# Substitutions in a nanobody against an Acidobacteriota cytoplasmic protein

The target is a cytoplasmic protein from an Acidobacteriota bacterium, or possibly one domain of it: MAADPVEVDPKHYVVEFENDRVRVLRVKFGPHEKSVMHAHPEGISVSLTGRDMKFTLPNGRMRHLLGRAGDVVWYEAHEHLAENLSAQPYESIHIELKK

The starting nanobody, numbered sequentially like the target, is: QVQLQESGGGLVQAGGSLRLSCAASGNTSRIYRMGWYRQAPGKERELVASITRNGILAYADSVKGRFTISRDNAKNTVYLQMNSLKPEDTAVYYCAASLGGSALFDITEGDPYAYWGQGTQVTVSS

Backbone model:
Amino acid sequence: MAADPVEVDPKHYVVEFENDRVRVLRVKFGPHEKSVMHAHPEGISVSLTGRDMKFTLPNGRMRHLLGRAGDVVWYEAHEHLAENLSAQPYESIHIELKK
Amino acid sequence: QVQLQESGGGLVQAGGSLRLSCAASGNTSRIYRMGWYRQAPGKERELVASITRNGILAYADSVKGRFTISRDNAKNTVYLQMNSLKPEDTAVYYCAASLGGSALFDITEGDPYAYWGQGTQVTVSS
Repeated sequence: MAADPVEVDPKHYVVEFENDRVRVLRVKFGPHEKSVMHAHPEGISVSLTGRDMKFTLPNGRMRHLLGRAGDVVWYEAHEHLAENLSAQPYESIHIELKK
Repeated sequence: QVQLQESGGGLVQAGGSLRLSCAASGNTSRIYRMGWYRQAPGKERELVASITRNGILAYADSVKGRFTISRDNAKNTVYLQMNSLKPEDTAVYYCAASLGGSALFDITEGDPYAYWGQGTQVTVSS
């Protein structure tokens, strides 16, 4: 059973709204903050700030993701731990698709 | 439909630099993401760096700060500037392109929307 970010990491993942088709999360990380390991279904992320993040995947692989405010990213279903590597806060809107 | 041609590999001393190029040809207008993967003998192919059409970047943690990916959309070409090379960077480097789907993680070997180049050898001597 995959860990729901809103349940396991409510500091960083807060529901903006939810209906039968989507759940929209407001995602906020302070400088250098880490999430716990959690999972998302497929969806879209819209960065509100610049992004300097590290994702750690269940198999231990790490990815450094860089982007700008306004970037729109499609994500397939995944599990990760996210870490803000920046001295600046990170904020995004993440839209989870429902079947 | 899409062909990818790598160039720029070779033999280099530790601490040196190389610049890899990958030119895409064919039906290139729908390419969303291009990037570099590498495979050393006995190891799995791993992401090195990728860049989307709109400039979103991803780097393997092991190369961040040493390697820089860039893209020339007019030439349908992606570059990998590799600085401060180490013997552990020795591998065959593959260019990859994806037409759709994920912007984020690995382009998987079975992805029907992905294209791969033939590979170019990079050898870093100690």

Nothing here is measured in a lab; every structure and outcome is a computed prediction.

## 1. Do L104N and F105L give better affinity than the starting design has?

No, predicted affinity is poorer. In the binder's CDR3, L104 packs against target F55, L65 and Y75, and F105 against target F55, L57 and H78. The variant has no reliable pose. Making one side chain polar and the other smaller may loosen this hydrophobic patch, but neither substitution can be blamed alone. The starting design stays the incumbent.

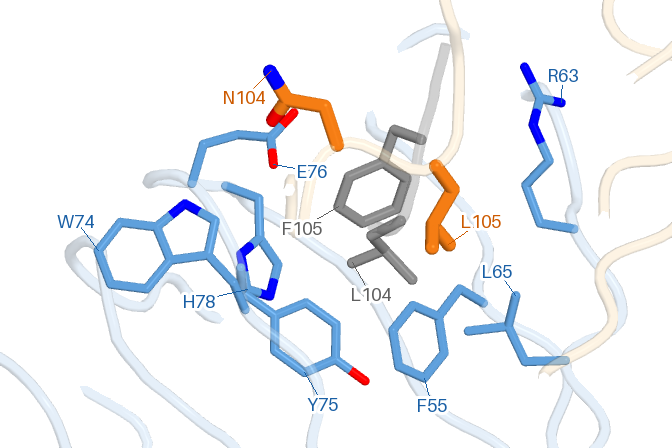
L104N and F105L overlaid on the earlier pose near target F55, L65, Y75 and H78, with old side chains gray, new ones orange and target residues blue. These views use one predicted model apiece and draw its polar contacts as dashes; the text counts only contacts that most of the models share.

## 2. Do Y59W and L104R reduce binding to the target?

Yes, they reduce predicted binding. In CDR2, binder Y59 makes a backbone hydrogen bond with target H64 and leans on target L66. Tryptophan adds bulk there, while arginine brings a charge to the nonpolar contacts of L104. Either might interfere, but the variant's placement is too uncertain to tell. Neither is kept.

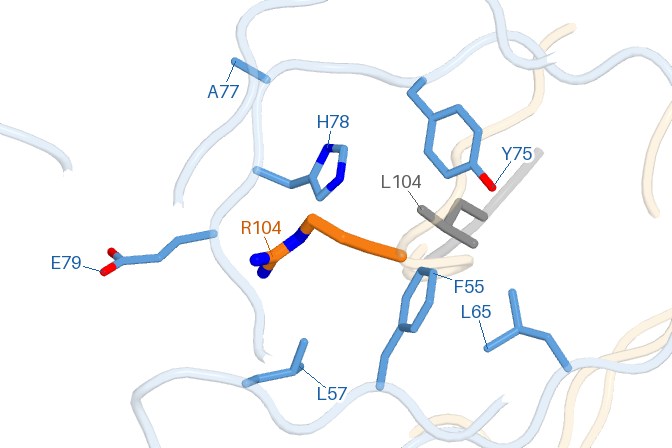
L104R beside target F55, L65, Y75 and H78.

## 3. Do A58Y and S102I weaken or strengthen binding?

They weaken it greatly in the prediction, leaving no dependable pose. Binder A58, in CDR2, only grazes target H64 and L65, and a tyrosine ring may not fit there. In CDR3, isoleucine lacks the hydroxyl that lets S102 hydrogen-bond to target E76. The incumbent stands.

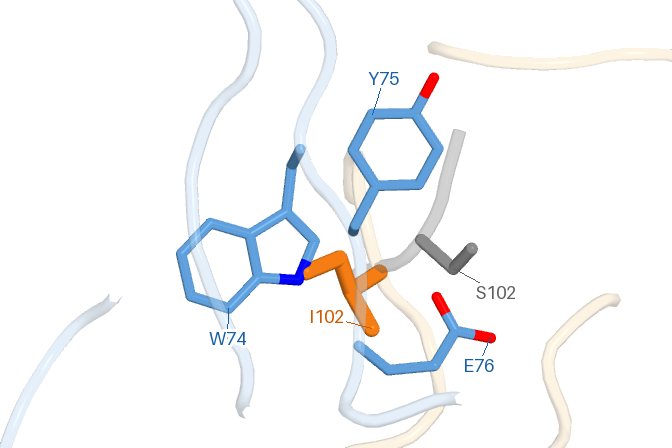
S102I overlaid on the earlier pose near target W74, Y75 and E76.

## 4. Do I56V and D106R give better affinity than the incumbent has?

No, modelled affinity is far poorer, and no clear pose emerges. In CDR2, binder I56 rests against target D71, and valine trims it by one carbon. In CDR3, D106 forms salt bridges with target R61 and R63, which an arginine would probably repel. That is a likely cause, though the substitutions are not separated. Both are dropped.

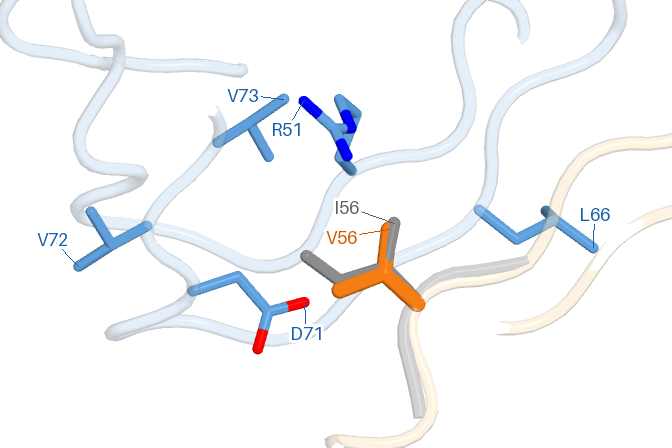
I56V overlaid on the earlier pose near target L66, D71 and V73.

## 5. Do L57I and A103I reduce binding to the target?

No, they increase predicted binding. At CDR2 position 57, isoleucine keeps both the backbone hydrogen bond and the packing that leucine has with target L66. Its branched side chain generally suits such strand pairing. In CDR3, A103 brushes target V73 and W74, whereas I103 brushes target L65. These small differences do not explain the gain. The pair joins the incumbent.

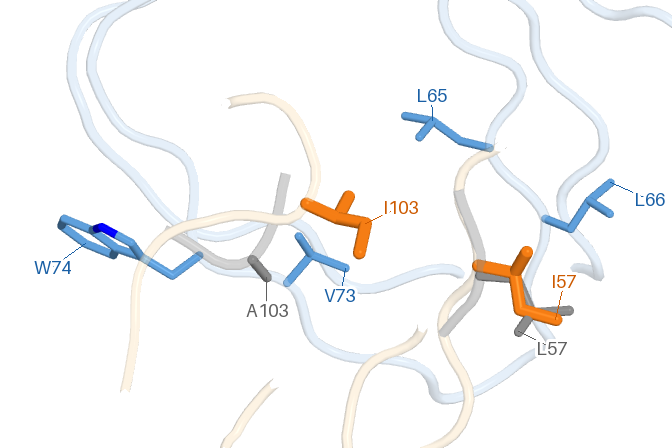
L57I and A103I beside target L65, L66, V73 and W74.

## 6. Do A58V and F105L weaken or strengthen binding?

They strengthen it in the model. Binder V58 packs against target R63, where alanine has only glancing contacts with target H64 and L65. The incumbent's F105 lies against target E76 and H78, and leucine keeps just E76. Elsewhere, binder I103 gains packing on target V73, while S102 loses a backbone hydrogen bond to target E76. Added nonpolar packing may outweigh the losses. Both substitutions carry forward, with the credit undivided.

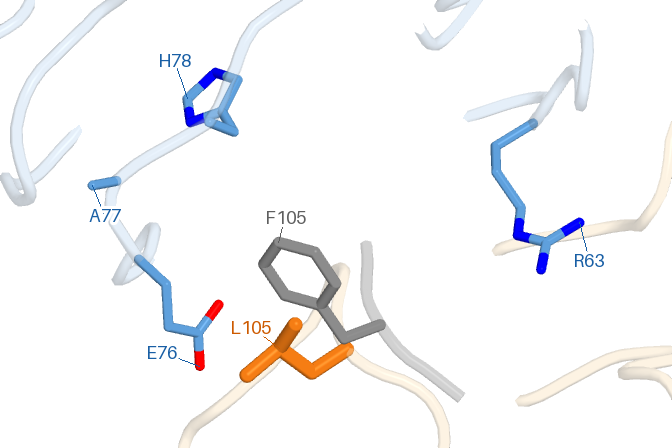
F105L near target R63, E76 and H78.

## 7. Does Y59L give better affinity than the incumbent has?

Yes, computed affinity is better. Leucine preserves the binder's backbone hydrogen bond with target H64 but gives up tyrosine's packing against target L66. The ring is evidently dispensable here, although the contacts do not show why replacing it helps. Y59L is kept.

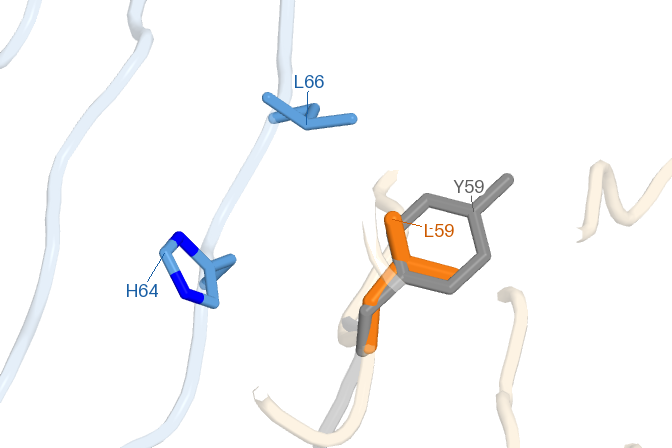
Y59L beside target H64 and L66.

## 8. Does L104N reduce binding to the target?

Yes, it reduces modelled binding. Binder L104 packs against target F55, L65, Y75 and H78. Asparagine retains the Y75 packing and hydrogen-bonds to H78. Binder V58 also gains target L65 and S102 bonds to the target E76 backbone, but I56 loses target V73. In this setting, the new contacts apparently do not repay the lost nonpolar ones. The incumbent keeps leucine.

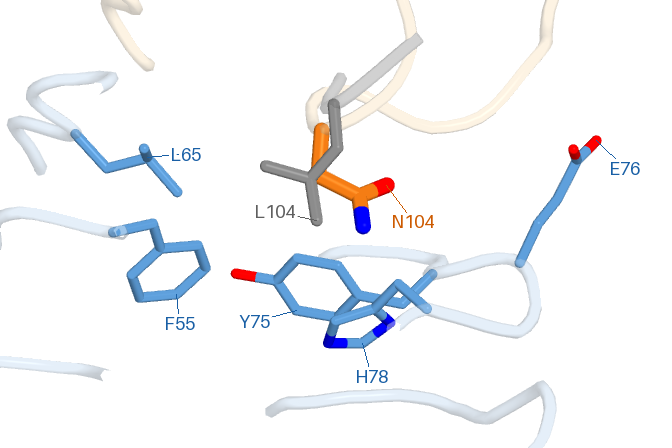
L104N among target F55, L65, Y75, E76 and H78.

## 9. Does I56R weaken or strengthen binding?

It sharply weakens predicted binding. The incumbent's I56 sits against target D71 and V73. Arginine might seem a natural partner for the aspartate, yet the variant finds no convincing pose. The site probably favors compact nonpolar packing over a long, charged side chain. Isoleucine stays.

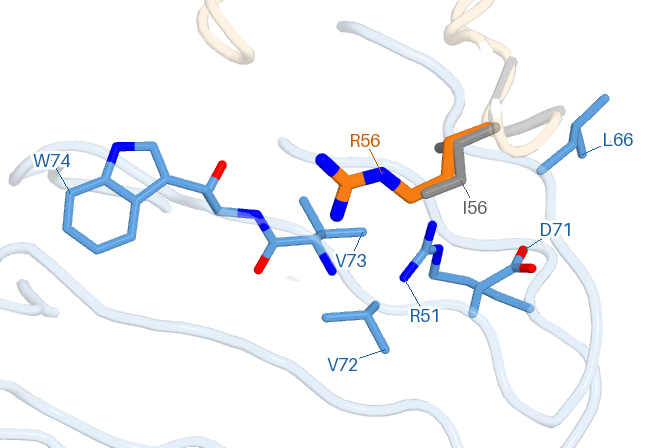
I56R overlaid on the earlier pose near target R51, D71 and V73.

## 10. Do S102H and L104Y give better affinity than the incumbent has?

No, expected affinity is much poorer. Binder H102 packs against target E76, as serine does. Y104 keeps all of leucine's partners, adds packing on target L57 and R63, and hydrogen-bonds to target H78 and H80. These richer contacts do not account for the decline, and show that touching more of the target need not improve a design. Neither substitution is kept.

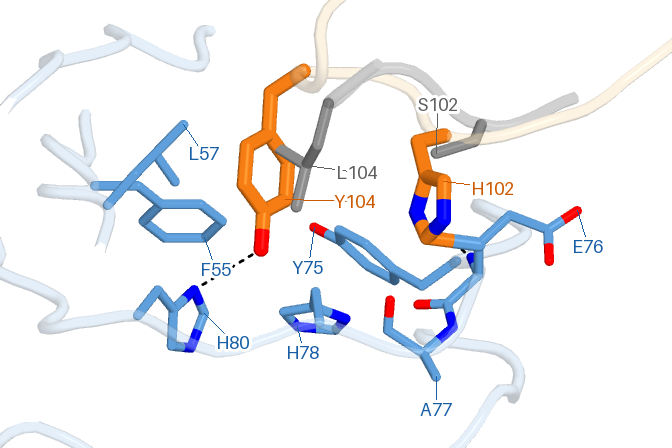
L104Y and S102H near target F55, L57, Y75, E76, H78 and H80.

## 11. Do L59Y and S102M reduce binding to the target?

Yes, predicted binding falls steeply, and the pose becomes uncertain. L59Y undoes the helpful substitution of trial 7, at the binder's backbone link to target H64. S102M puts a long, nonpolar side chain where serine rests against target E76. Earlier designs hold a pose with Y59, which casts suspicion on methionine without isolating it. The incumbent is unchanged.

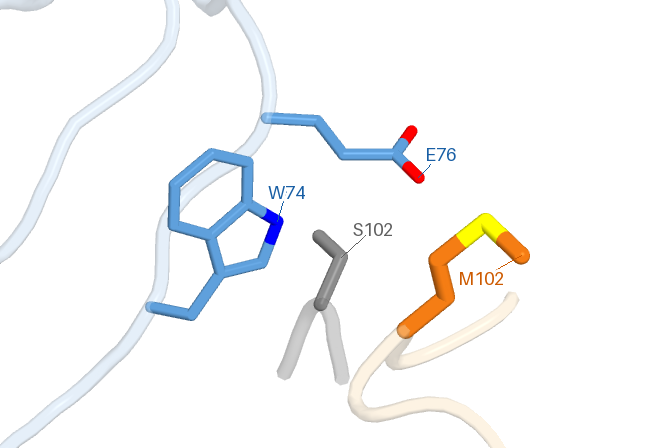
S102M overlaid on the earlier pose near target W74 and E76.

## 12. Does G101Q weaken or strengthen binding?

It strengthens binding in the prediction. In CDR3, binder G101 scarcely reaches target W74, whereas glutamine packs against it. Supplying a side chain to cover the tryptophan is a plausible reason, and replacing glycine may also steady the loop. G101Q enters the incumbent.

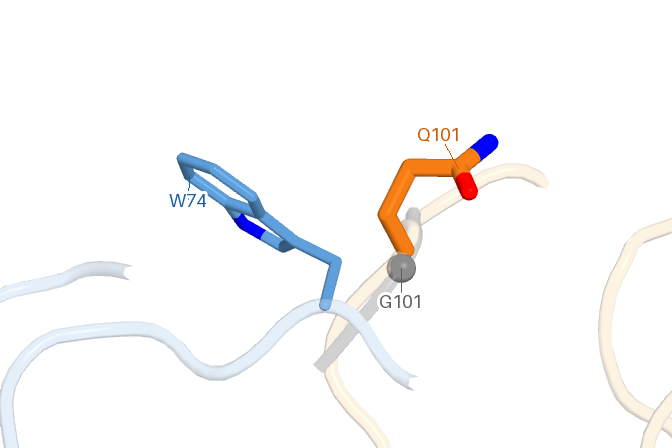
G101Q beside target W74.

## 13. Do L104N and Y113N give better affinity than the incumbent has?

Yes, predicted affinity is better. Binder N104 gives up leucine's contacts with target F55, L65 and H78, but packs against Y75 and E76 and hydrogen-bonds to the E76 backbone. Binder I103 gains a backbone hydrogen bond with target W74, and framework D61 gains packing on target H64.

Position 113, also in CDR3, has no lasting target contact with either side chain. Since L104N alone fares worse in trial 8, Y113N or the newly present Q101 may let the loop settle differently. Both substitutions carry forward.

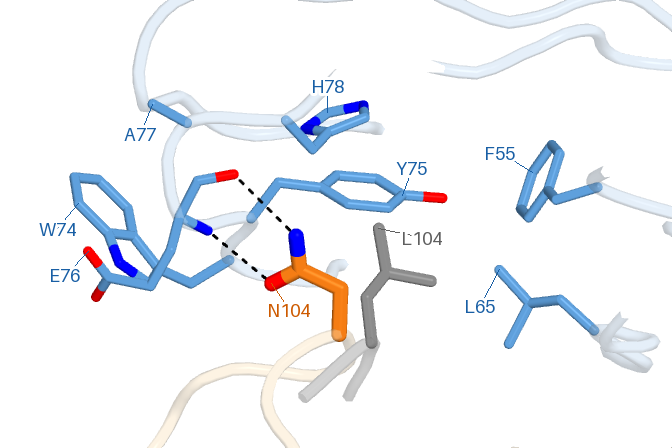
L104N near target W74, Y75, E76 and H78.

## 14. Does I56G reduce binding to the target?

Yes, it greatly reduces computed binding. Isoleucine's packing against target D71 and V73 gives way to faint contact with target L66 and D71. CDR3 shifts too: binder I103 loses target L65, and N104 loses its Y75 packing and E76 hydrogen bond. New contacts from binder S102 to target W74, and from L105 to target F55 and R63, do not compensate. I56 seems to help seat both loops, and it stays.

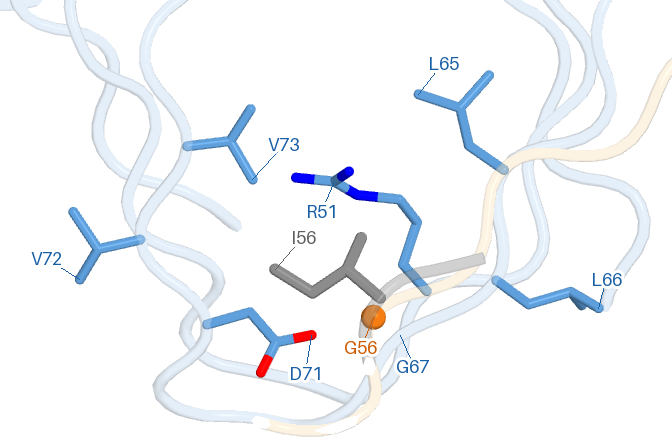
I56G near target L66, D71 and V73.

## 15. Do S102R and D106P weaken or strengthen binding?

They weaken modelled binding severely, leaving no trustworthy pose. Binder S102 only skims target W74 and E76, and arginine is much bulkier. Proline removes the charge that pairs D106 with target R61 and R63, and restricts the backbone. Losing those salt bridges would fit trial 4, but again two substitutions share the result. Both are discarded.

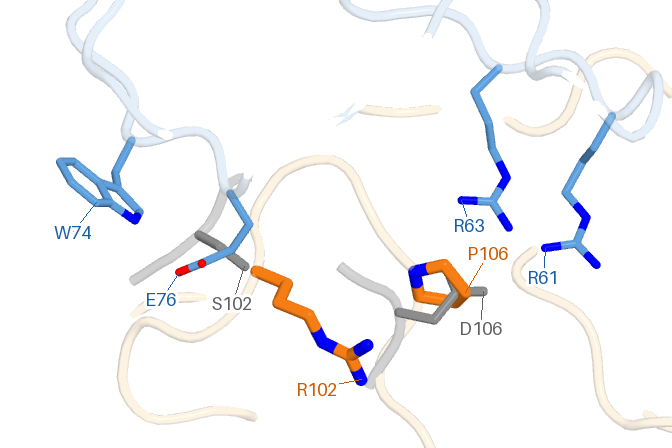
S102R and D106P overlaid on the earlier pose near target R61, R63, W74 and E76.

## 16. Do I56V and N104D give better affinity than the incumbent has?

No, predicted affinity is far poorer. Binder V56 retains isoleucine's contacts with target D71 and V73, but D104 holds none of asparagine's. Aspartate cannot donate a side-chain hydrogen bond, and target E76 may repel it. Binder I103 also loses target L65 and L105 loses E76, while V58 and S102 pick up those respective partners. The contacts point toward N104D, though I56V is never tested alone. The incumbent stands.

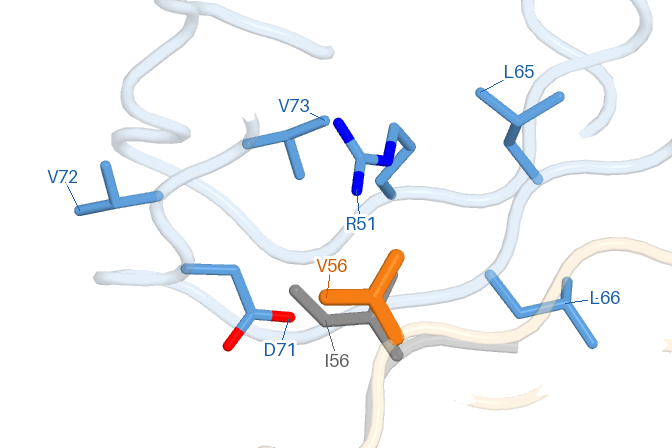
I56V near target L66, D71 and V73.

## What does this target want from a binder?

The best design comes from trial 13 and carries L57I, A58V, Y59L, G101Q, A103I, N104, L105 and N113 as its changes from the start. It is predicted to bind far better than the starting nanobody, with a confidently modelled interface.

Its sequence is: QVQLQESGGGLVQAGGSLRLSCAASGNTSRIYRMGWYRQAPGKERELVASITRNGIIVLADSVKGRFTISRDNAKNTVYLQMNSLKPEDTAVYYCAASLGQSINLDITEGDPNAYWGQGTQVTVSS

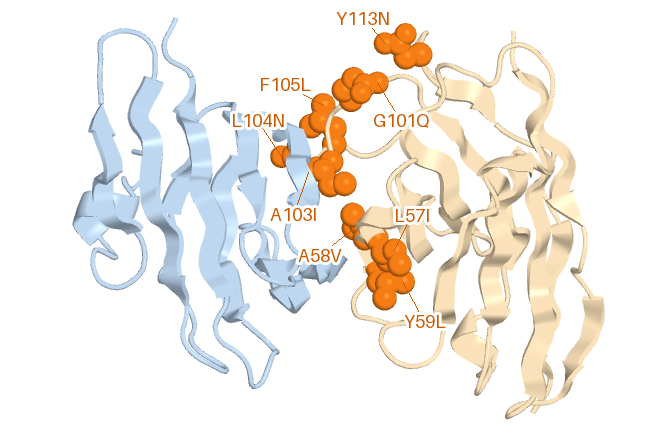
The final complex, with the target pale blue, the binder pale orange and the side chains that differ from the start as orange spheres.

The predictions favor a binder that pairs its backbone with a target strand: binder I57 with target L66, L59 with H64, and D61 with M62. Aliphatic side chains suit binder positions 56 to 59, especially I56 against target D71 and V73. Binder L47 and V58 pack on target R63, K64 forms a salt bridge with target D52, and N54 hydrogen-bonds to target R68.

In CDR3, they favor an acidic residue at 106 facing target R61 and R63, and isoleucine at 103 against target L65, V73 and Y75. Leucine at 105 rests on target E76. Glutamine helps at 101, although its W74 contact is not among the final design's main ones. Position 104 depends on context, with asparagine preferred to leucine only alongside Q101 and N113.

The predictions disfavor glycine or arginine at 56. Larger residues at 102, a charge or tyrosine at 104, and replacement of D106 also accompany poorer predicted binding, though each appears only with a second substitution.